# Side chains at a Cas6 interface

The target is a Campylobacterales protein containing the C-terminal domain of the CRISPR-associated protein Cas6. Its site combines strands available for backbone pairing with a largely hydrophobic surface of helices and loops. A 63-residue minibinder threads a strand between the target's strands and lays two helices and its loops against the surrounding surface.

Target sequence: MYYQFYEHKNDYHKYRLDFELNKSYYDFNFYLFCDAVSSLPIIISAFHFLLTKQGLGKECKKISDFKIFVNDEECYKNNRIVLPENYTKNITINEIYENIILECIMPLRIKQKNQFVRAENLDLKTLINSIYQRQMRLLGREYKKFPYEIKGEITKRNLYFKDLMRLSNRQNTTMQIGGLMGNMEIRGLSKECYEVLKLGEIIGVGKQCVFGLGKIQIKEFNG

Starting binder: MDEDDINGFGNKVNRRKFRKFKLRLIVKPPKGMSSREFALLASDEALDIVERKDPKEVLKPLQ

A model of the two together, with the target as the first chain:
Amino acid sequence: MYYQFYEHKNDYHKYRLDFELNKSYYDFNFYLFCDAVSSLPIIISAFHFLLTKQGLGKECKKISDFKIFVNDEECYKNNRIVLPENYTKNITINEIYENIILECIMPLRIKQKNQFVRAENLDLKTLINSIYQRQMRLLGREYKKFPYEIKGEITKRNLYFKDLMRLSNRQNTTMQIGGLMGNMEIRGLSKECYEVLKLGEIIGVGKQCVFGLGKIQIKEFNG
Amino acid sequence: MDEDDINGFGNKVNRRKFRKFKLRLIVKPPKGMSSREFALLASDEALDIVERKDPKEVLKPLQ
Repeated sequence: MYYQFYEHKNDYHKYRLDFELNKSYYDFNFYLFCDAVSSLPIIISAFHFLLTKQGLGKECKKISDFKIFVNDEECYKNNRIVLPENYTKNITINEIYENIILECIMPLRIKQKNQFVRAENLDLKTLINSIYQRQMRLLGREYKKFPYEIKGEITKRNLYFKDLMRLSNRQNTTMQIGGLMGNMEIRGLSKECYEVLKLGEIIGVGKQCVFGLGKIQIKEFNG
Repeated sequence: MDEDDINGFGNKVNRRKFRKFKLRLIVKPPKGMSSREFALLASDEALDIVERKDPKEVLKPLQ
């Protein structure tokens, strides 16, 4: 039984969370990627079942004041869930830039040689390879190095390490989740290097994106 | 170059392999629970329901 459910759990690792901190009435986002998007109906229904039937946590606290949206369309009304017809979205990158500012919104946990990269040691090659490796994992592929030349230079670096604590009800553990924060200015990117960095803005960067880590924002500029 | 080249998302990428959707919940967390704690707990428990429960029971609200 547990092994069978563990096999299905691998299909749901293709997501990331995005949430706002310290709000009294907040939204959070659950992003699914690749073949995991076919599971939207049962995942939405599982959230509904959790909130209205099972109840949250050990105290089984039910929540009646909520709204559910799929791609910005409200889908829960009158105690019914009605999904939009075309709820999947293709990822597209229509314009290429050579210069960016990359902001780390949530800690980046990037591994190199089984160790998390420190702020002074993060370089463009490591960053790009980390995103490409996550891309390969989301596609169900083995590890693959980025197949293009690394073109670009980190021209400004304001990185530091930040700790965050995490509690998991499912695991009943407290774990330290921390990583790189701050920003970088990167200039002279090739098309392929820019594209993988932009993909990182969508799919998340590094380890533990399922816990909300690895969120970045990219601001493009000319000149 | 591999025909499954997934670096060029514009005109060359196999876009069907990189689909996404956003499930958004607007909810007031239980008192004393931060939005981060709620998001992690709710997501963890919802996925556990998906993995353990009979799909017919979970899918009832869609019918």

Structures and verdicts alike come from computation, not from measured binding. Each candidate makes one change to the parent, the best design up to that point.

## The strand's end and the first helix

Q: Binder Val27 ends the strand, pairing its backbone with target Tyr26 and resting against Ile63 and Phe66. What does V27M do?

A: The candidate is a poorer predicted binder, and Val27 stays. No reliable pose emerges, so we can only infer that long, flexible methionine suits this space less well than compact, strand-favoring valine.

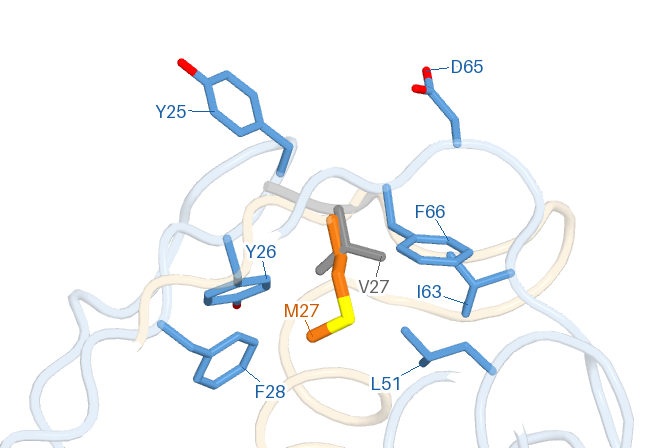
V27M near target Tyr26, Ile63 and Phe66, with the old side chain gray, the new one orange and target residues blue. These views use one predicted model apiece and draw its polar contacts as dashes; the description keeps to bonds found in a majority of the models.

Q: In the binder's first helix, Ala39 lies against target Phe19 and Phe28. How does A39Y fare?

A: This change is expected to hurt and is dropped. The binder cannot be placed with confidence; a tyrosine ring probably needs more room than the target's aromatic residues leave.

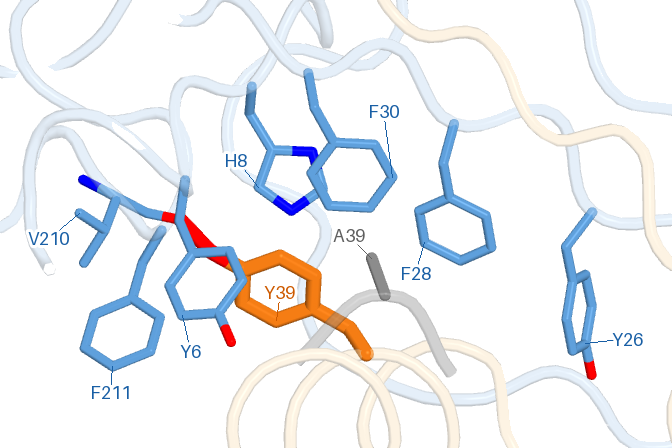
A39Y with target Tyr26, Phe28, Phe30 and Phe211.

Q: Farther along that helix, binder Arg52 just grazes target Gln54. What follows from R52I?

A: Predicted binding is about the same, so the parent stands. Isoleucine finds no lasting partner, and the arginine apparently has little to lose.

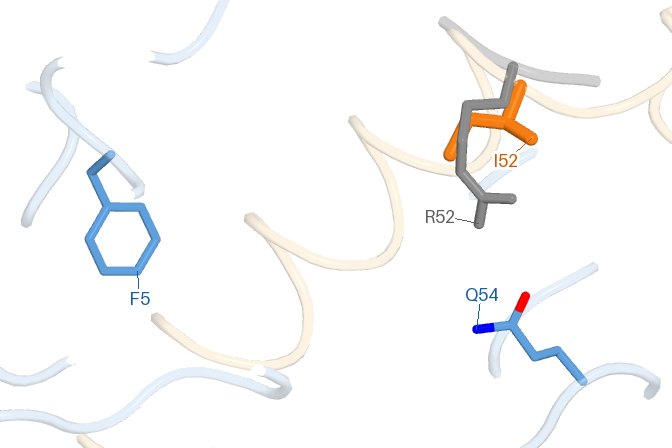
R52I beside target Phe5 and Gln54.

Q: Binder Leu47, also in the first helix, meets target Tyr12, Tyr15 and Phe30. What about L47P?

A: We get a poorer predicted binder and keep the leucine. There is no dependable pose to inspect, but proline lacks the backbone NH that a helix needs, so it plausibly distorts the helix while also giving up leucine's packing.

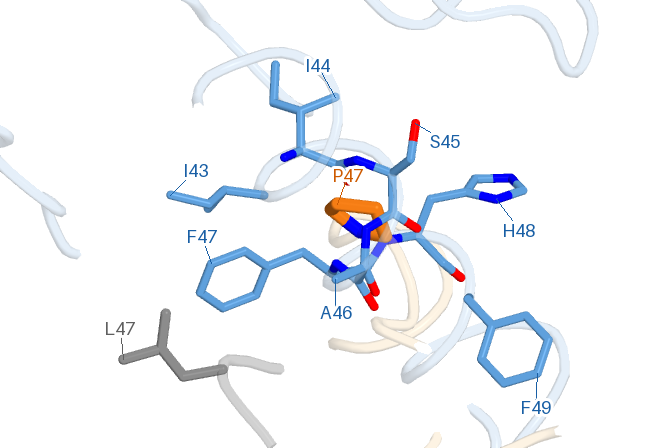
L47P laid onto the parent's pose, with target Ile43, Ala46 and Phe47.

## The strand's start and the interface margins

Q: Binder Lys20 opens the strand, touching target Phe33, Ile91 and Ile202 and sharing a backbone hydrogen bond with Lys89. What would you expect of K20Y?

A: It is a better predicted binder and becomes the parent. Tyr20 preserves those contacts and adds packing against target Tyr31 and Lys89. A broad ring likely suits these mostly aromatic and aliphatic neighbors better than a flexible, charged chain.

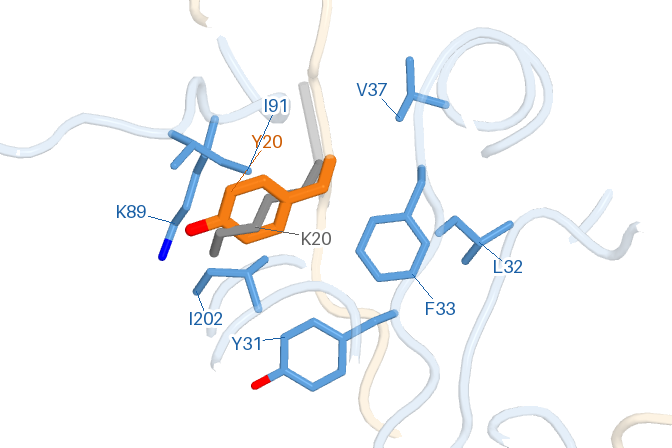
K20Y among target Tyr31, Phe33, Lys89, Ile91 and Ile202.

Q: Binder Asp48, on the first helix, only brushes target His8. Does D48N matter?

A: The prediction hardly moves, and Asp48 remains. Asparagine makes no consistent target contact, suggesting that the charge here counts for little.

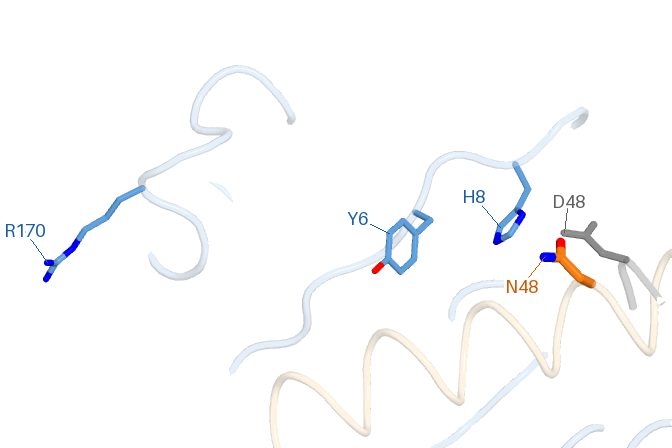
D48N near target Tyr6, His8 and Arg170.

Q: Binder Ser35 sits at the start of that helix, against target Tyr26. How does S35P compare?

A: It is expected neither to help nor to hurt, and is not adopted. Pro35 touches target Leu21 as well as Tyr26. Proline is often tolerated in a helix's first turn, where its missing NH is not needed, which may explain the contrast with L47P.

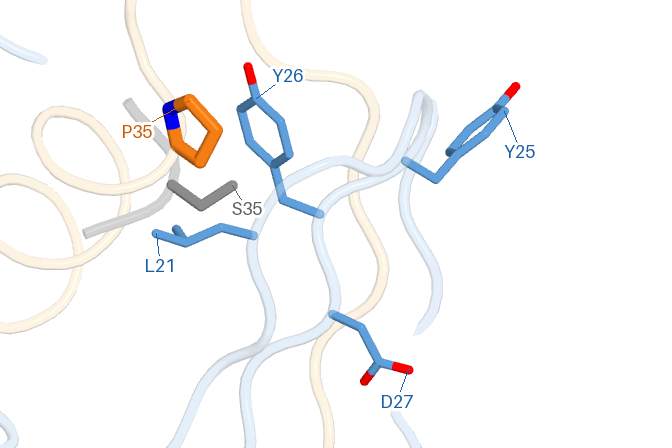
S35P beside target Leu21 and Tyr26.

Q: In the loop preceding the strand, binder Asn14 has no regular partner on the target. What comes of N14Y?

A: The candidate is level with the parent in predicted binding, so Asn14 stays. Tyr14 reaches target Ile91, but a contact made from a presumably mobile loop may be worth little.

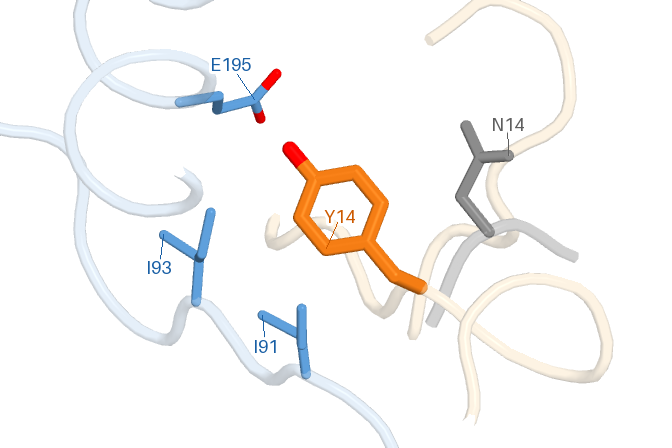
N14Y with target Ile91, Ile93 and Glu195, the old binder laid onto the new pose.

Q: Binder Asp44, in the first helix, makes glancing contact with target Tyr6 and His8. What does D44Y do?

A: Expected binding is essentially unchanged, and the parent is retained. Tyr44 lies against target Asn169 and Phe211, while binder Leu40 loses touch with target Phe5. The gain and loss may offset each other.

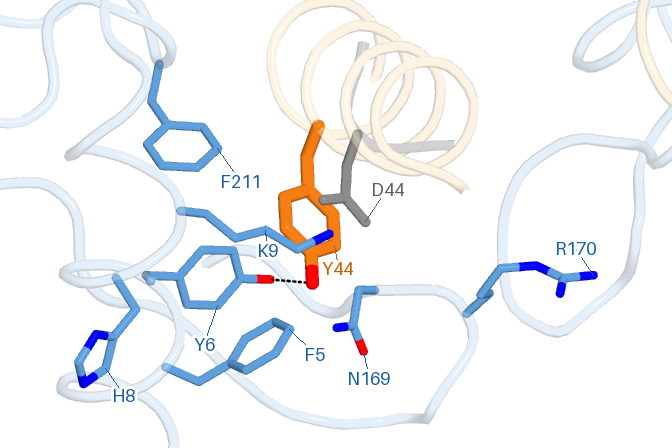
D44Y with target Tyr6, His8, Asn169 and Phe211.

## The helix face and the paired strand

Q: Binder Ala46 faces a target helix, contacting the target's own Ala46 and Phe47. What happens with A46R?

A: Arginine is expected to hurt, so alanine stays. The pose shifts, and the old packing gives way to a backbone hydrogen bond with target Asn169. Binder Leu23 also loses target Phe30 and Ile68. A long, charged side chain probably cannot fit where the helices approach so closely.

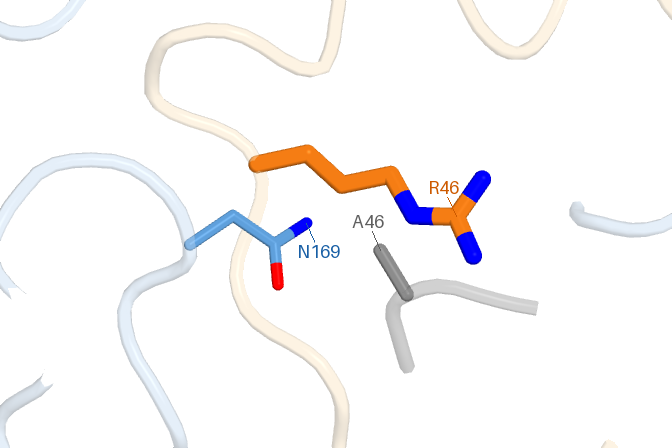
A46R with target Asn169, the old binder laid onto the new pose.

Q: On the strand, binder Ile26 pairs its backbone with target Lys67 and leans on Phe69. How does I26V turn out?

A: The two designs are comparable predicted binders, and Ile26 is kept. Valine preserves both interactions, so isoleucine's extra carbon seems dispensable.

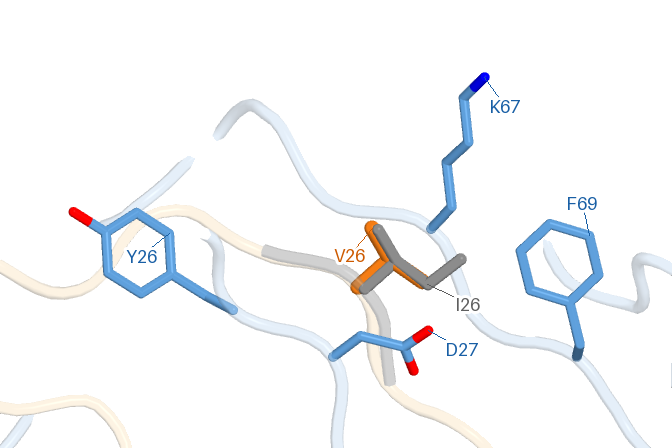
I26V beside target Lys67 and Phe69.

Q: Binder Phe21 pairs its backbone with target Leu32 and nestles among Leu32, Val37, Leu40, Val70 and Tyr87. What is your guess for F21N?

A: This is a far better predicted binder, and the new parent. Asn21 keeps the pairing and the contacts with target Leu32, Val37 and Leu40, gives up Val70 and Tyr87, and hydrogen-bonds to the backbone of Val37. Nearby, binder Arg19 gains contact with target Val37 and Thr88. The small amide may satisfy a backbone group that phenylalanine cannot: even a pocket lined with hydrophobic side chains can have polar needs.

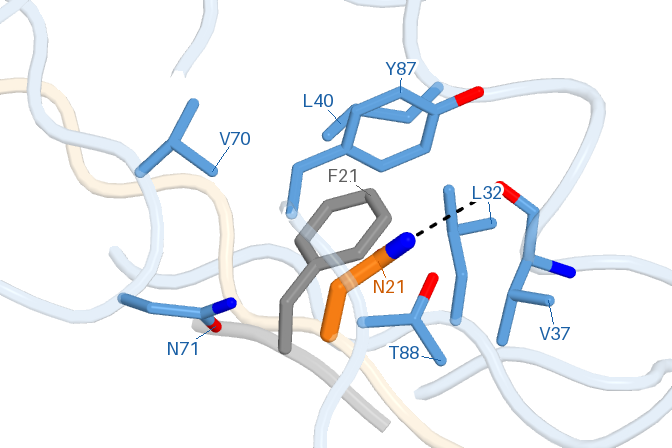
F21N among target Leu32, Val37, Leu40, Val70 and Tyr87.

## The connecting loop and the strand's middle

Q: Binder Pro30, in the loop between strand and first helix, touches target Ile63. What does P30I bring?

A: Predicted binding stays about where it is, and the change is set aside. Ile30 contacts target Tyr26, Lys61 and Ile63, and its backbone hydrogen-bonds to Tyr26. Binder Ser34 loses its own bond to that tyrosine, so this may be merely an exchange.

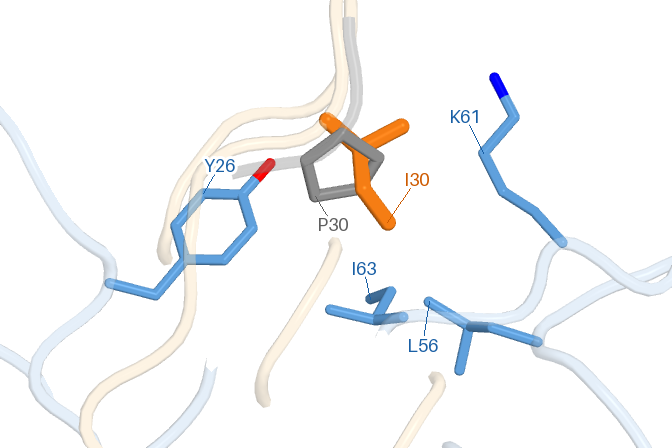
P30I near target Tyr26, Lys61 and Ile63.

Q: Mid-strand, binder Leu23 pairs its backbone with target Phe30 and contacts Phe30, Ile44 and Phe47. Does swapping isomers, L23I, make a difference?

A: The swap is expected to help and is carried forward. Ile23 retains the pairing and target Ile44 and Phe47, trading packing against Phe30 for Leu40 and Ile43. Branching next to the backbone favors strands, and here it may also fit the target helix more closely.

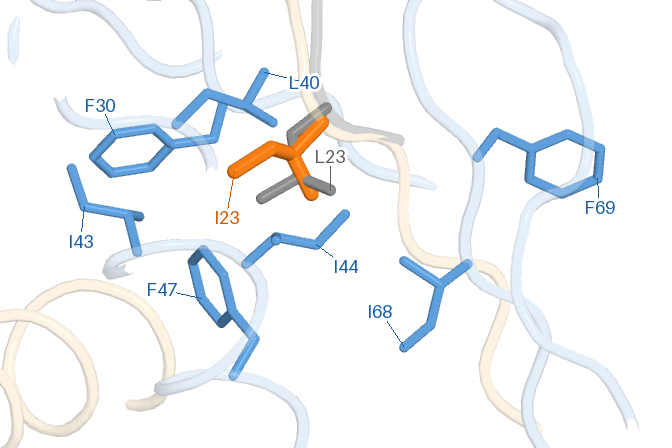
L23I among target Phe30, Leu40, Ile43, Ile44 and Phe47.

Q: In this parent, binder Pro30 rests against target Tyr26 and Lys61. How does P30I fare with Ile23 present?

A: Here it yields a better predicted binder and is kept. Ile30 touches target Ile63 and again bonds through its backbone to Tyr26. This parent already lacks the bond from binder Ser34, so the new one may now be a net gain, though the contacts alone do not settle why the outcomes differ.

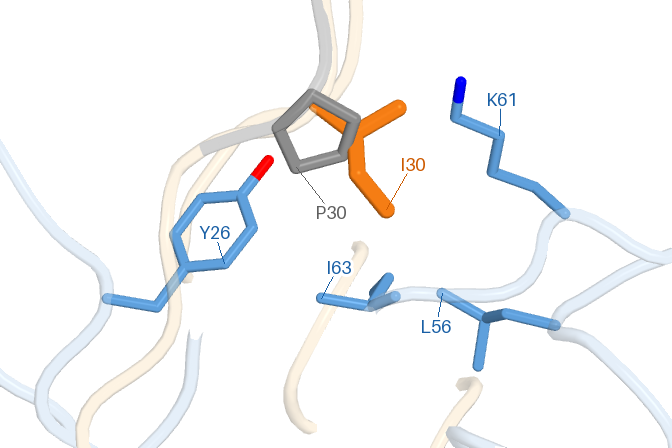
P30I with target Tyr26, Leu56, Lys61 and Ile63.

## The whole interface

The best design carries K20Y, F21N, L23I and P30I. It is a far better predicted binder than the start, with a confidently modelled interface.

Final binder: MDEDDINGFGNKVNRRKFRYNKIRLIVKPIKGMSSREFALLASDEALDIVERKDPKEVLKPLQ

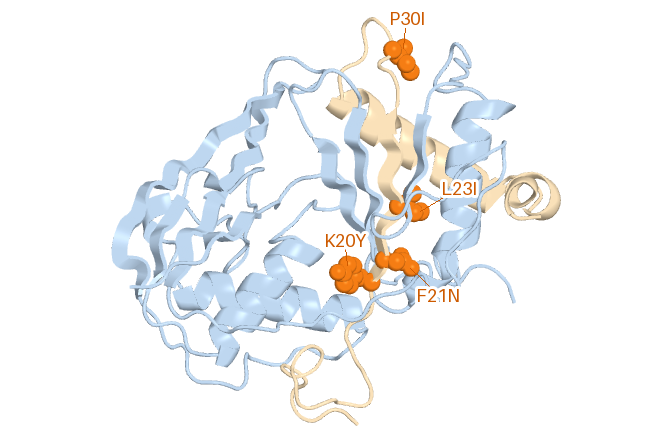
The final complex, with the target pale blue, the binder pale orange and side chains that differ from the start as orange spheres.

The predictions favor a binder strand, positions 20 to 27, paired with target backbone on both sides. Along it they prefer an aromatic ring at 20, a small amide that can reach target backbone at 21, isoleucine at 23 and compact valine at 27, while 26 accepts isoleucine or valine. Isoleucine at loop position 30 is favored only in the parent that has Ile23. Binder Phe18, Leu25, Phe38 and Ile49 also provide broad hydrophobic contact in the model, although no candidate tests them.

On the first helix, the predictions favor keeping small side chains at 39 and 46 and leucine at 47. They argue against bulk at those alanines, proline within the helix and a longer chain at 27. The changes tried at binder positions 14, 35, 44, 48 and 52 offer little expected benefit, even where they add contacts.